User: The target is the putative toxin RelE3 from Crenothrix polyspora.

Target sequence: MPQIIYSDQSNRDLARLSEFMAKIEPTLRSRVVITIVNAIERLKIFPEIAKPSQDKKYQHMRELFIPFGAAGYAALYEYQEKTDTILIASIRHVREAGYKLNQ

Starting minibinder: MSPEERASARKTRRRLAAVRALVREKGLTPEDLERAIERLAGGDSIDPELDDALSGRDADQSMTFKVHILFTALAELKARQ

Folding the sequences together gives this model.
């Protein structure tokens, strides 16, 4: 099975997203983290399930949508076949991405 | 992979090995690992011995990394049943 590696940026992203949720709905803080990490863990089974990123800067990467409530999160990742490694490059809330990234 | 990515991969393997050893030594159950995941993800502390295994020598080890290692160990433990 592939090994998952979280970049420093993705670690900061998850911390930021969980802290934001803690301010809005403290009882959901753990749910956000668990939902995201669990969805990412499933990439070990289906490393290429997500569609390629539509961002020209990241055409070699894929974007995993992670449903949560009425919206969700997205994880930008790359599957490196030669090393059997999944690199998680960035994580964001879809509302953030919908305004800025996928243009 | 970059040198940083290779270092992270080695760290991941080492931390997982330390957690596996602790699971065997203390007879940790899937429920124990699930509770630790929930507490860490909620910003709470966990059993110090388990936290030490997850951190190793890195006092600033991220919560994301710890949760990832625990999920991996949990999946392995459940697969033995």
């Amino acid at each position: 099975m592939p090994q998952i590696i979280y970049s420093d940026q993705s670690n900061r992203d998850l911390a930021r997203l969980s802290e934001f949720m803690a301010k809005i709905e403290p009882t959901l803080r753990s749910r956000v983290v668990i939902t995201i990490v669990n969805a990412i863990e499933r990439l070990k089974i289906f490393p290429e399930i997500a569609k390629p990123s539509q961002d020209k800067k990241y055409q070699h990467m894929r974007e995993l949508f992670i449903p949560f409530g009425a919206a969700g999160y997205a994880a930008l990742y790359e599957y490196q076949e030669k090393t059997d490694t999944i690199l998680i490059a960035s994580i964001r809330h879809v509302r953030e991405a919908g305004y800025k990234l996928n243009q | 992979m970059s040198p940083e990515e290779r270092a992270s991969a080695r760290k991941t393997r080492r931390r997982l090995a330390a957690v596996r050893a602790l699971v065997r030594e203390k007879g940790l159950t899937p429920e124990d690992l699930e509770r630790a995941i929930e507490r860490l993800a909620g910003g709470d502390s966990i059993d110090p011995e388990l936290d030490d295994a997850l951190s190793g020598r890195d006092a600033d080890q991220s919560m994301t990394f710890k949760v990832h290692i625990l999920f991996t160990a949990l999946a392995e433990l459940k697969a033995r049943q």

Expert: Every structure and outcome here is a computed prediction of the interface, not a laboratory measurement.

User: The binder's R13 grazes target Q3. On binder helix 4, T64 rests on target Y6, N11 and L14, H68 contacts target I4, Y6 and E41, and F71 covers target V37, N38 and E41. Does the R13F/T64H/H68F/F71W mutant weaken or strengthen the association?

Expert: It is predicted to weaken it greatly, so the starting design remains the parent, the design that replacements are made on. No reliable bound arrangement emerges. Larger side chains may crowd the interface, and phenylalanine cannot make H68's hydrogen bonds to target E41 and the I4 backbone, but no single replacement can be blamed.

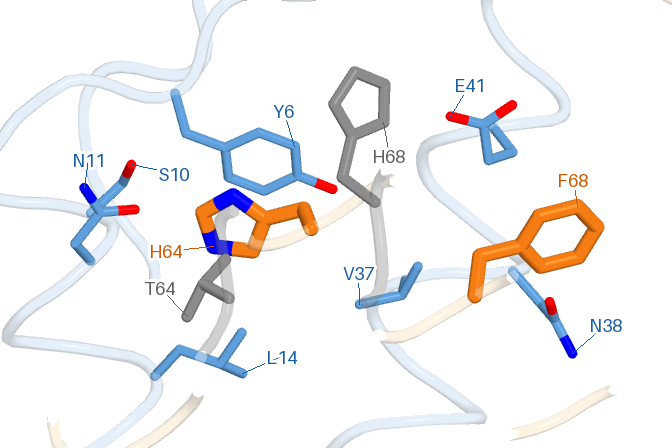
T64H and H68F near target Y6, L14 and E41, with old side chains gray, new ones orange and target residues blue. Each close-up shows one of several predicted models, with close polar atoms joined by dashes; a bond that most other predictions lack is treated as absent in the text.

User: Binder E5 lies against target L87, E38 has a hydrogen bond to target S30 and a salt bridge to R31, and M63 meets target V33. True or false: E5I/E38V/M63L would outperform the parent.

Expert: False, it is predicted to underperform, and the parent stays. Binder I5 keeps the contact with target L87, but V38 only skims target S30 and I34, and L63 hardly reaches target V33. The lost polar bonds and looser packing may both contribute.

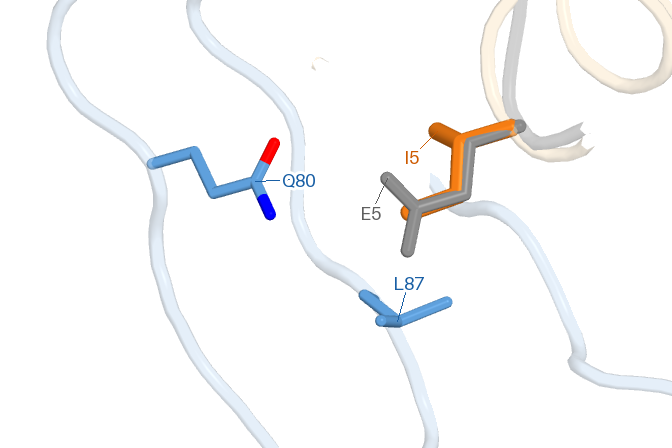
E5I beside target Q80 and L87.

User: On binder helix 1, E5 touches target L87 and T12 brushes target Q3 and I4. S55, on helix 3, has no lasting target contact. What is the expected effect of E5Q/T12V/S55T?

Expert: It is expected to enhance binding, and this mutant becomes the parent. Q5 lightly touches target I5, Q80 and L87, V12 still brushes target Q3 and I4, and T55 has no steady contact. These contacts do not explain the gain.

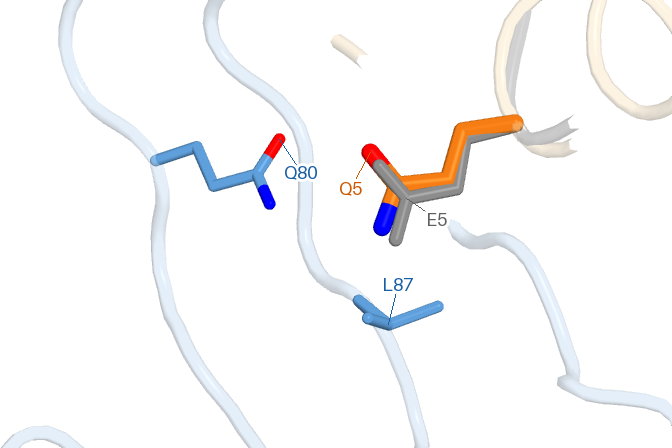
E5Q beside target Q80 and L87.

User: Binder A59 sits in a loop without steady target contact, while F71 covers target V37, N38 and E41. Does A59P/F71V favour binding or disfavour it?

Expert: It favours it in the prediction, and both replacements carry forward. V71 still meets target V37 and E41, though no longer N38, and P59 stays off the target. A smaller side chain may seat helix 4 more comfortably, or proline may stiffen the loop; the effects cannot be separated.

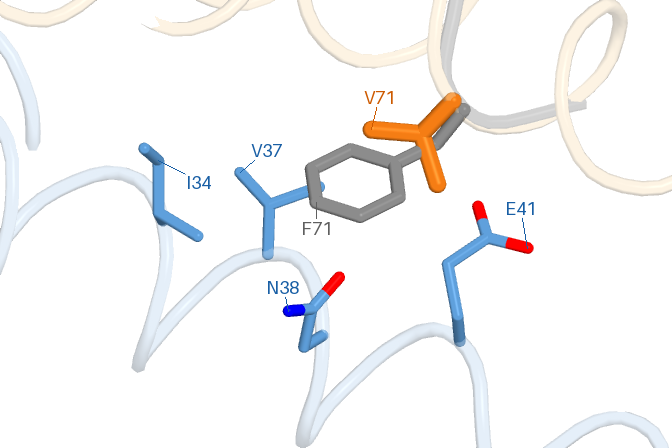
F71V among target I34, V37, N38 and E41.

User: A41, on binder helix 2, nestles against target S30, V33 and I34. Is the A41G mutant a weaker or stronger partner?

Expert: Much weaker, the prediction suggests, so alanine stays. G41 forms a backbone-to-backbone hydrogen bond with target S30 but loses the packing. Alanine's methyl group probably fills a small space against the target helix, and glycine may also loosen the binder's own helix.

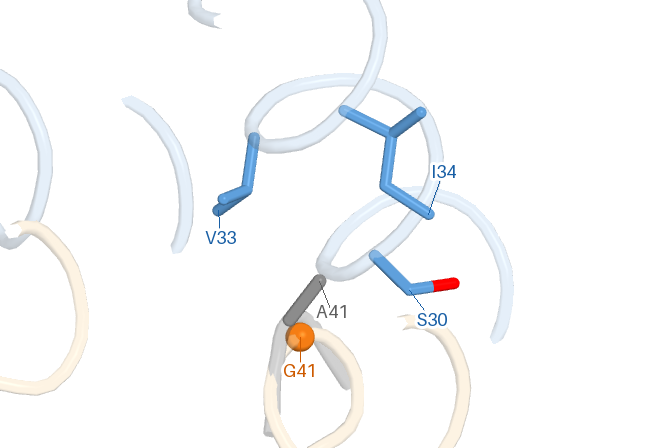
A41G facing target S30, V33 and I34.

User: S8, on binder helix 1, only just reaches target I5. Does S8L weaken or strengthen binding?

Expert: It strengthens predicted binding and joins the parent. L8 now presses against target I5, as does binder Q5, and binder R13 gains a hydrogen bond to target Q3. Leucine likely gives that hydrophobic strand residue a better partner than serine does, steadying helix 1 alongside it.

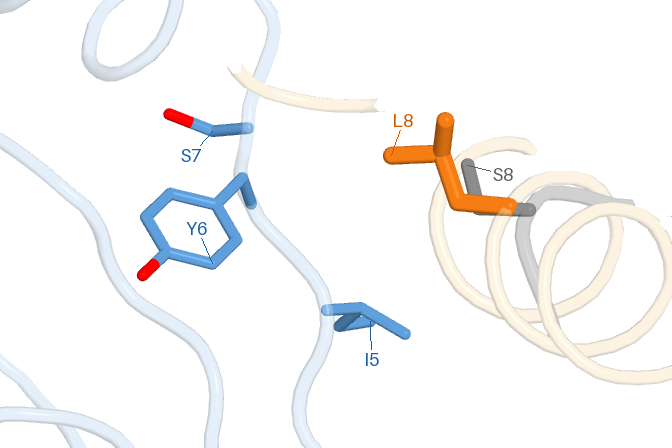
S8L alongside target I5, Y6 and S7.

User: Binder R13 now bonds to target Q3, and I37, on helix 2, leans on target I34. Does R13Q/I37K weaken or strengthen the association?

Expert: It weakens the modelled association sharply and is dropped. Q13 scarcely reaches target Q3, which also loses binder V12. K37 still meets target I34, while binder E38 trades its bond to target S30 for contact with I34. Lost hydrogen bonds and a charge beside a hydrophobic residue are both plausible causes.

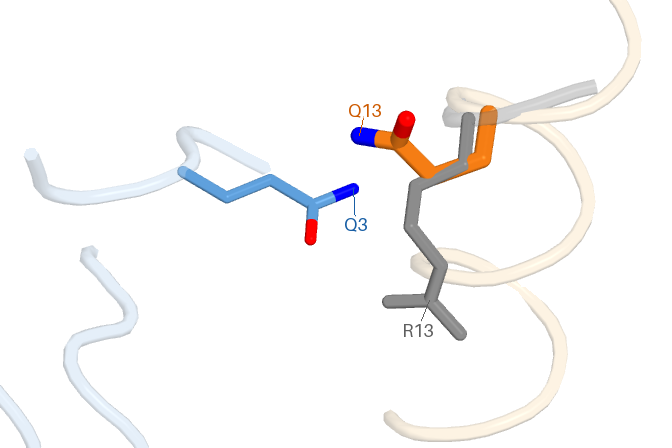
R13Q next to target Q3.

User: Binder M1 lies on target T83 and T85, and L8 on target I5. True or false: M1L/L8Y would outperform the parent.

Expert: False, the two are predicted roughly to tie, so the parent stays. L1 adds contact with target I5, and Y8 with target Y6. However, binder Q5 loses its hydrogen bond to target Q80, and binder A9 and V12 lose their hold on target Q3. Gains and losses may cancel.

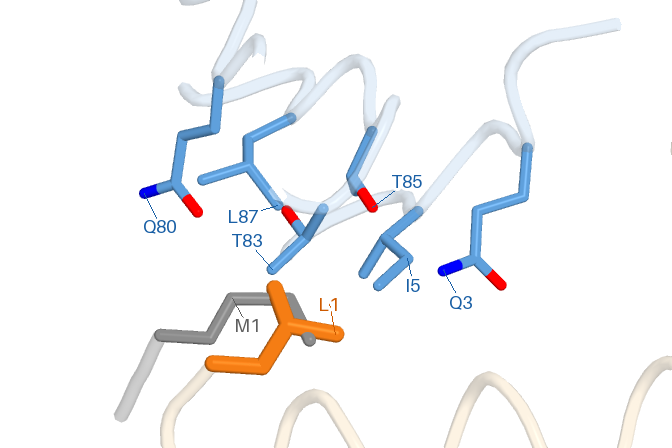
M1L near target I5, T83 and T85.

User: The backbone of binder A9 hydrogen-bonds to target Q3, and H68 sits against target I4 and Y6. What is the expected effect of A9E/H68W?

Expert: It is expected to diminish binding severely, and neither replacement is kept. The mutant cannot be placed on the target with confidence. Tryptophan may be too bulky beside the target strand, and glutamate may fit poorly at position 9.

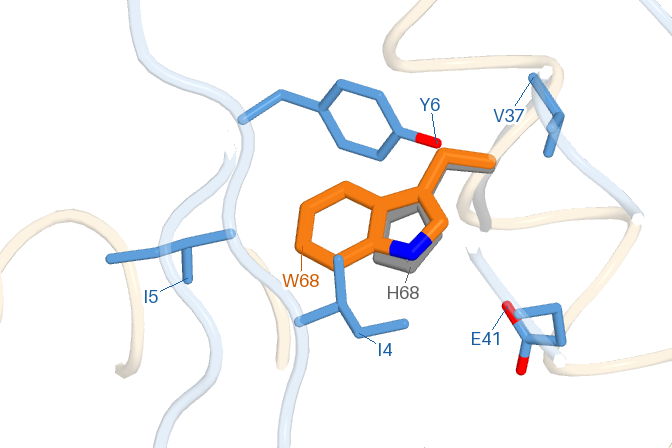
H68W laid onto the parent's pose, near target I4, Y6 and E41.

User: Binder Q5 touches target I5 and L87 and bonds to Q80, A9 bonds to target Q3, and V67, on helix 4, meets target V33 and V37. Does Q5R/A9E/V67A favour binding or disfavour it?

Expert: It strongly disfavours predicted binding, leaving the parent unchanged. The binder shifts, with R5 forming a salt bridge to target D84 and hydrogen bonds to the backbones of target M1 and D84. E9 rests on target Q3, and A67 merely grazes target V33. The new polar bonds apparently cannot offset the lost packing and altered seating.

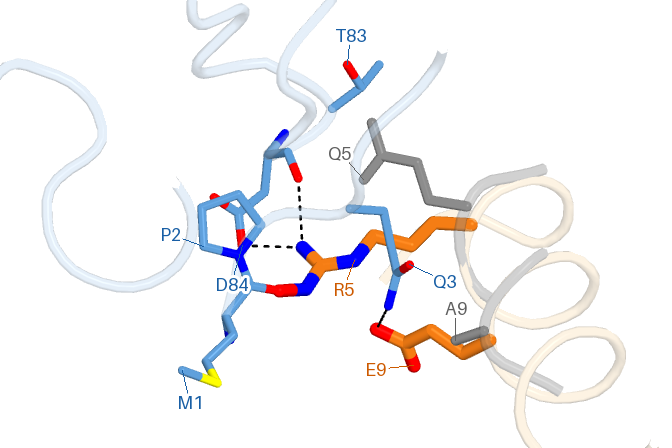
Q5R and A9E near target M1, Q3 and D84, with the parent laid onto the new pose.

User: Binder V12 touches target Q3, E38 bonds to target S30, A41 fits against target S30, V33 and I34, and F65 brushes target N11. Is V12L/E38L/A41L/F65L a weaker or stronger partner?

Expert: Far weaker, by prediction, and it is set aside. There is no dependable pose to read contacts from. Leucine may overfill the space at position 41 and cannot make E38's hydrogen bond, though neither effect is isolated.

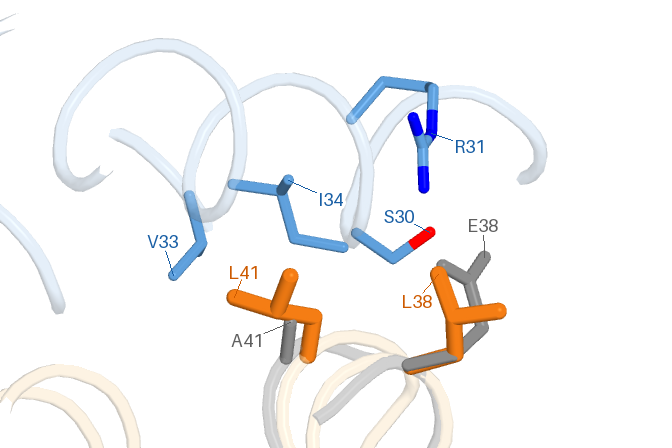
A41L and E38L laid onto the parent's pose, facing target S30, R31, V33 and I34.

User: Binder M1 contacts target T83 and T85, loop residue S62 contacts target N11, and V67 contacts target V33 and V37. Does M1H/S62V/V67L weaken or strengthen binding?

Expert: It weakens computed binding greatly, so the parent stands. H1 keeps only target T83, V62 and L67 make just glancing contacts, and binder M63 leaves target V33, although binder T64 gains a bond to target N11. Helix 4 seems to fit less closely, suggesting that shape matters as well as hydrophobicity.

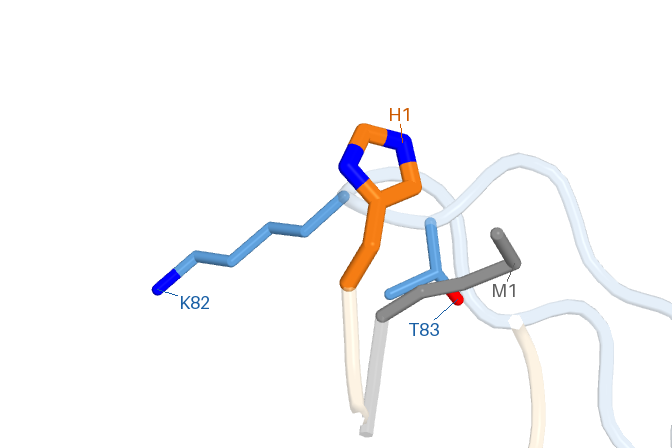
M1H near target K82 and T83, with the parent laid onto the new pose.

User: Binder H68 lies against target I4 and Y6. Does H68Y alone weaken or strengthen the association?

Expert: It is predicted to weaken it greatly, so histidine stays. Y68 keeps both contacts, reaches target K44 and bonds to the backbone of target I4. Elsewhere, binder Q5 and E38 lose their hydrogen bonds to target Q80 and S30. The longer ring may gain local contacts at the expense of the overall fit.

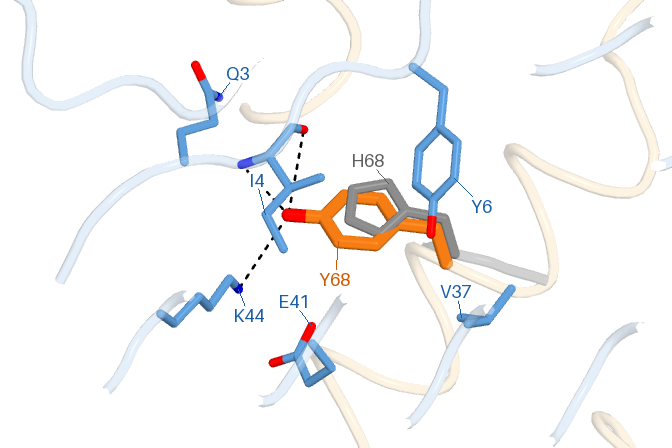
H68Y among target I4, Y6, E41 and K44.

User: Binder A9 bonds through its backbone to target Q3, and T64 meets target Y6, N11 and L14. A73 and L77, on helix 4, lack steady target contacts. True or false: A9V/T64L/A73V/L77V would outperform the parent.

Expert: True, it is predicted to outperform it and becomes the parent. V9 keeps the backbone bond and adds packing against target Q3 and I5, while L64 lies on target Y6 and L14. Binder M63 also reaches target L14, and binder H68 and T72 hydrogen-bond to target E41 and K44, respectively. Better hydrophobic filling at positions 9 and 64 is a likely explanation, but any of the four replacements could contribute.

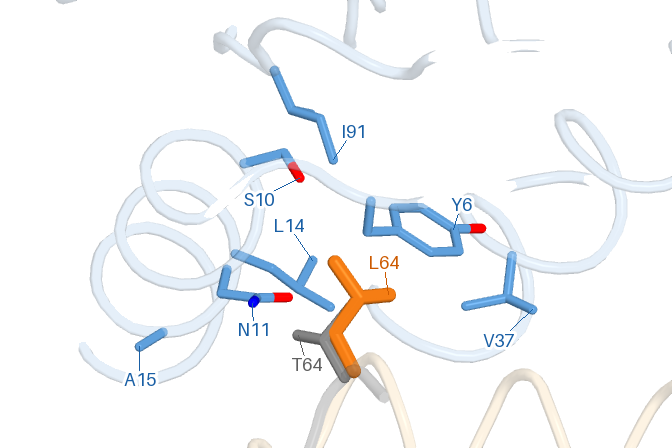
T64L among target Y6, N11, L14 and I91.

User: Binder V9 holds target Q3 and I5, F65 brushes target N11, and H68 contacts target I4 and Y6 while bonding to E41 and the I4 backbone. What is the expected effect of V9T/F65Y/H68Q?

Expert: It is expected to diminish binding greatly and is not kept. Y65 gains a bond to the backbone of target Y6, but T9 loses target I5. Q68 retains the backbone bond while losing the packing against target I4 and the bond to E41. The added hydrogen bond probably cannot repay those losses.

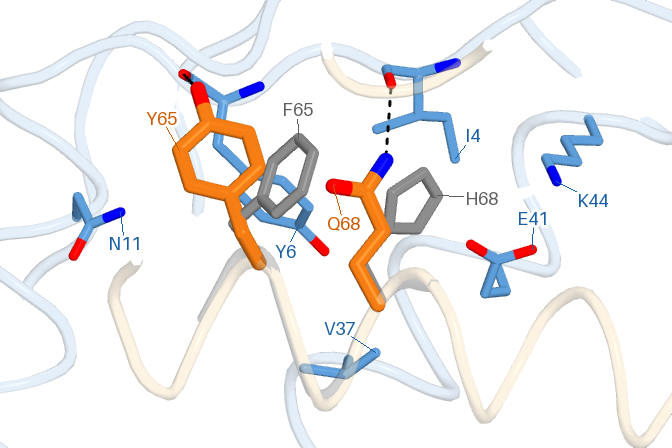
H68Q and F65Y near target I4, Y6, N11 and E41.

User: Binder A41 still tucks against target S30, V33 and I34. Does A41R favour binding or disfavour it?

Expert: It heavily disfavours modelled binding, so alanine remains. No convincing complex is predicted. Since glycine also fares badly, the site probably needs a small side chain to fill it and has no room for a long, charged one.

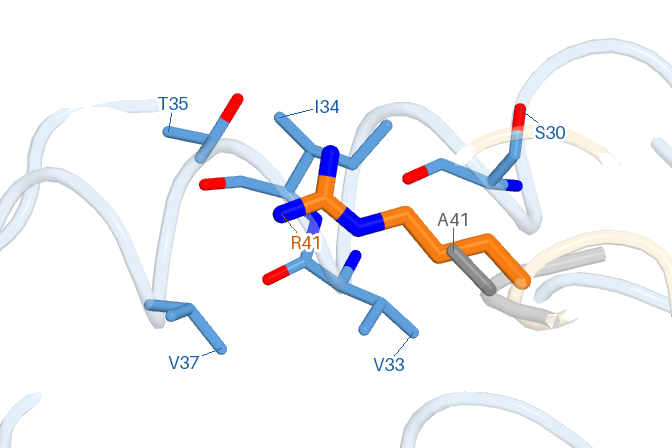
A41R laid onto the parent's pose, facing target S30, V33, I34 and V37.

User: Binder V12 rests on target Q3, and H68 links target I4, Y6 and E41. Is V12A/H68Y a weaker or stronger partner?

Expert: Much weaker, it appears from the prediction, and the parent stays. A12 hardly reaches target Q3, and binder V9 loses its bond there. Y68 bonds to target Q3 and the I4 backbone, but not to E41. As with H68Y alone, tyrosine seems to disturb the wider fit, and A12 may add to the cost.

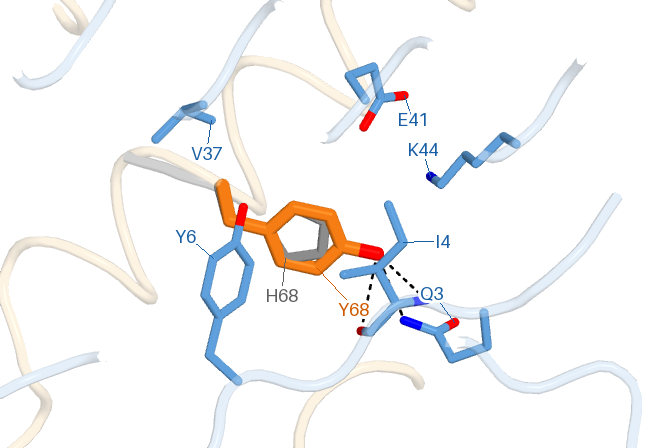
H68Y beside target Q3, I4, Y6 and E41.

User: Binder E38 hydrogen-bonds to target S30, and V71 sits on target V37 and E41. Does E38N/V71K weaken or strengthen binding?

Expert: It weakens predicted binding and is not adopted. Binder N38 only skims target S30 and I34. K71 keeps target V37 and bonds to target N38, but leaves E41. Binder V9 also loses its bond to target Q3, and I37 its contact with target I34. Asparagine may be too short to hold helix 2 in place, though lysine could share the blame.

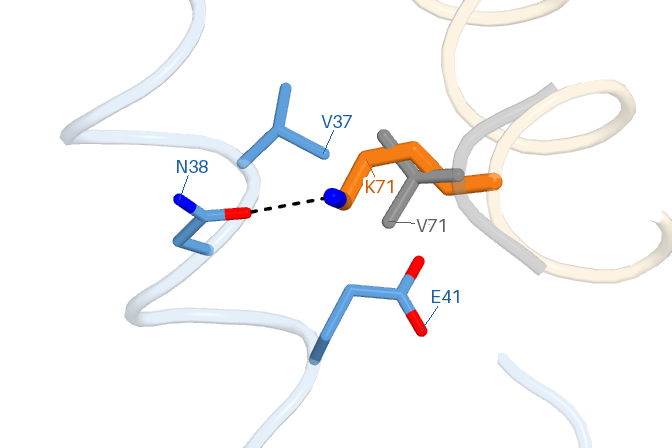
V71K near target V37, N38 and E41.

User: Which design comes out best, and what does this target want from a binder?

Expert: The best design carries E5Q, S8L, A9V, T12V, S55T, A59P, T64L, F71V, A73V and L77V. It is predicted to bind far better than the start, with a confidently modelled interface.

Final sequence: MSPEQRALVRKVRRRLAAVRALVREKGLTPEDLERAIERLAGGDSIDPELDDALTGRDPDQSMLFKVHILVTVLAEVKARQ

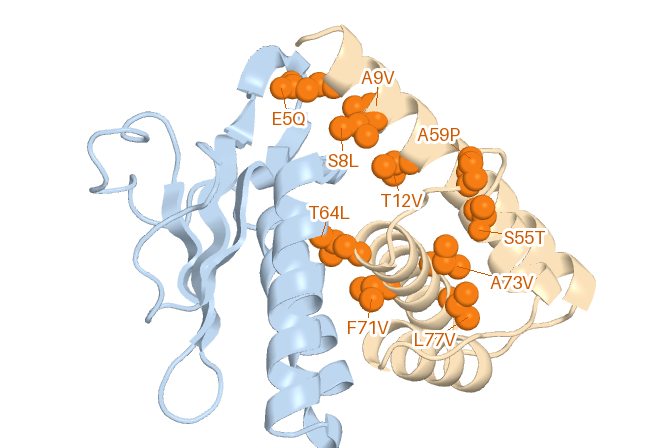
The final complex, with the target pale blue, the binder pale orange and side chains that differ from the start as orange spheres.

On binder helix 1, the predictions favour aliphatic side chains along target Q3 and I5: L8, V9 and V12, of which only L8 shows a benefit on its own. Nearby, binder Q5 supplies a hydrogen bond to target Q80. On helix 2 they favour alanine at 41, hydrophobic I37 against target I34, and E38 reaching target S30.

On helix 4 they favour moderately sized hydrophobic residues, M63, L64, V67 and V71, over target Y6, L14, V33 and V37. Histidine suits position 68, where it bridges target E41 and the I4 backbone, while binder T72 bonds to target K44.

They argue against glycine or long side chains at binder position 41, larger rings at 68 and, less certainly, resizing V67. An added contact is a poor trade when it unsettles the rest of the interface.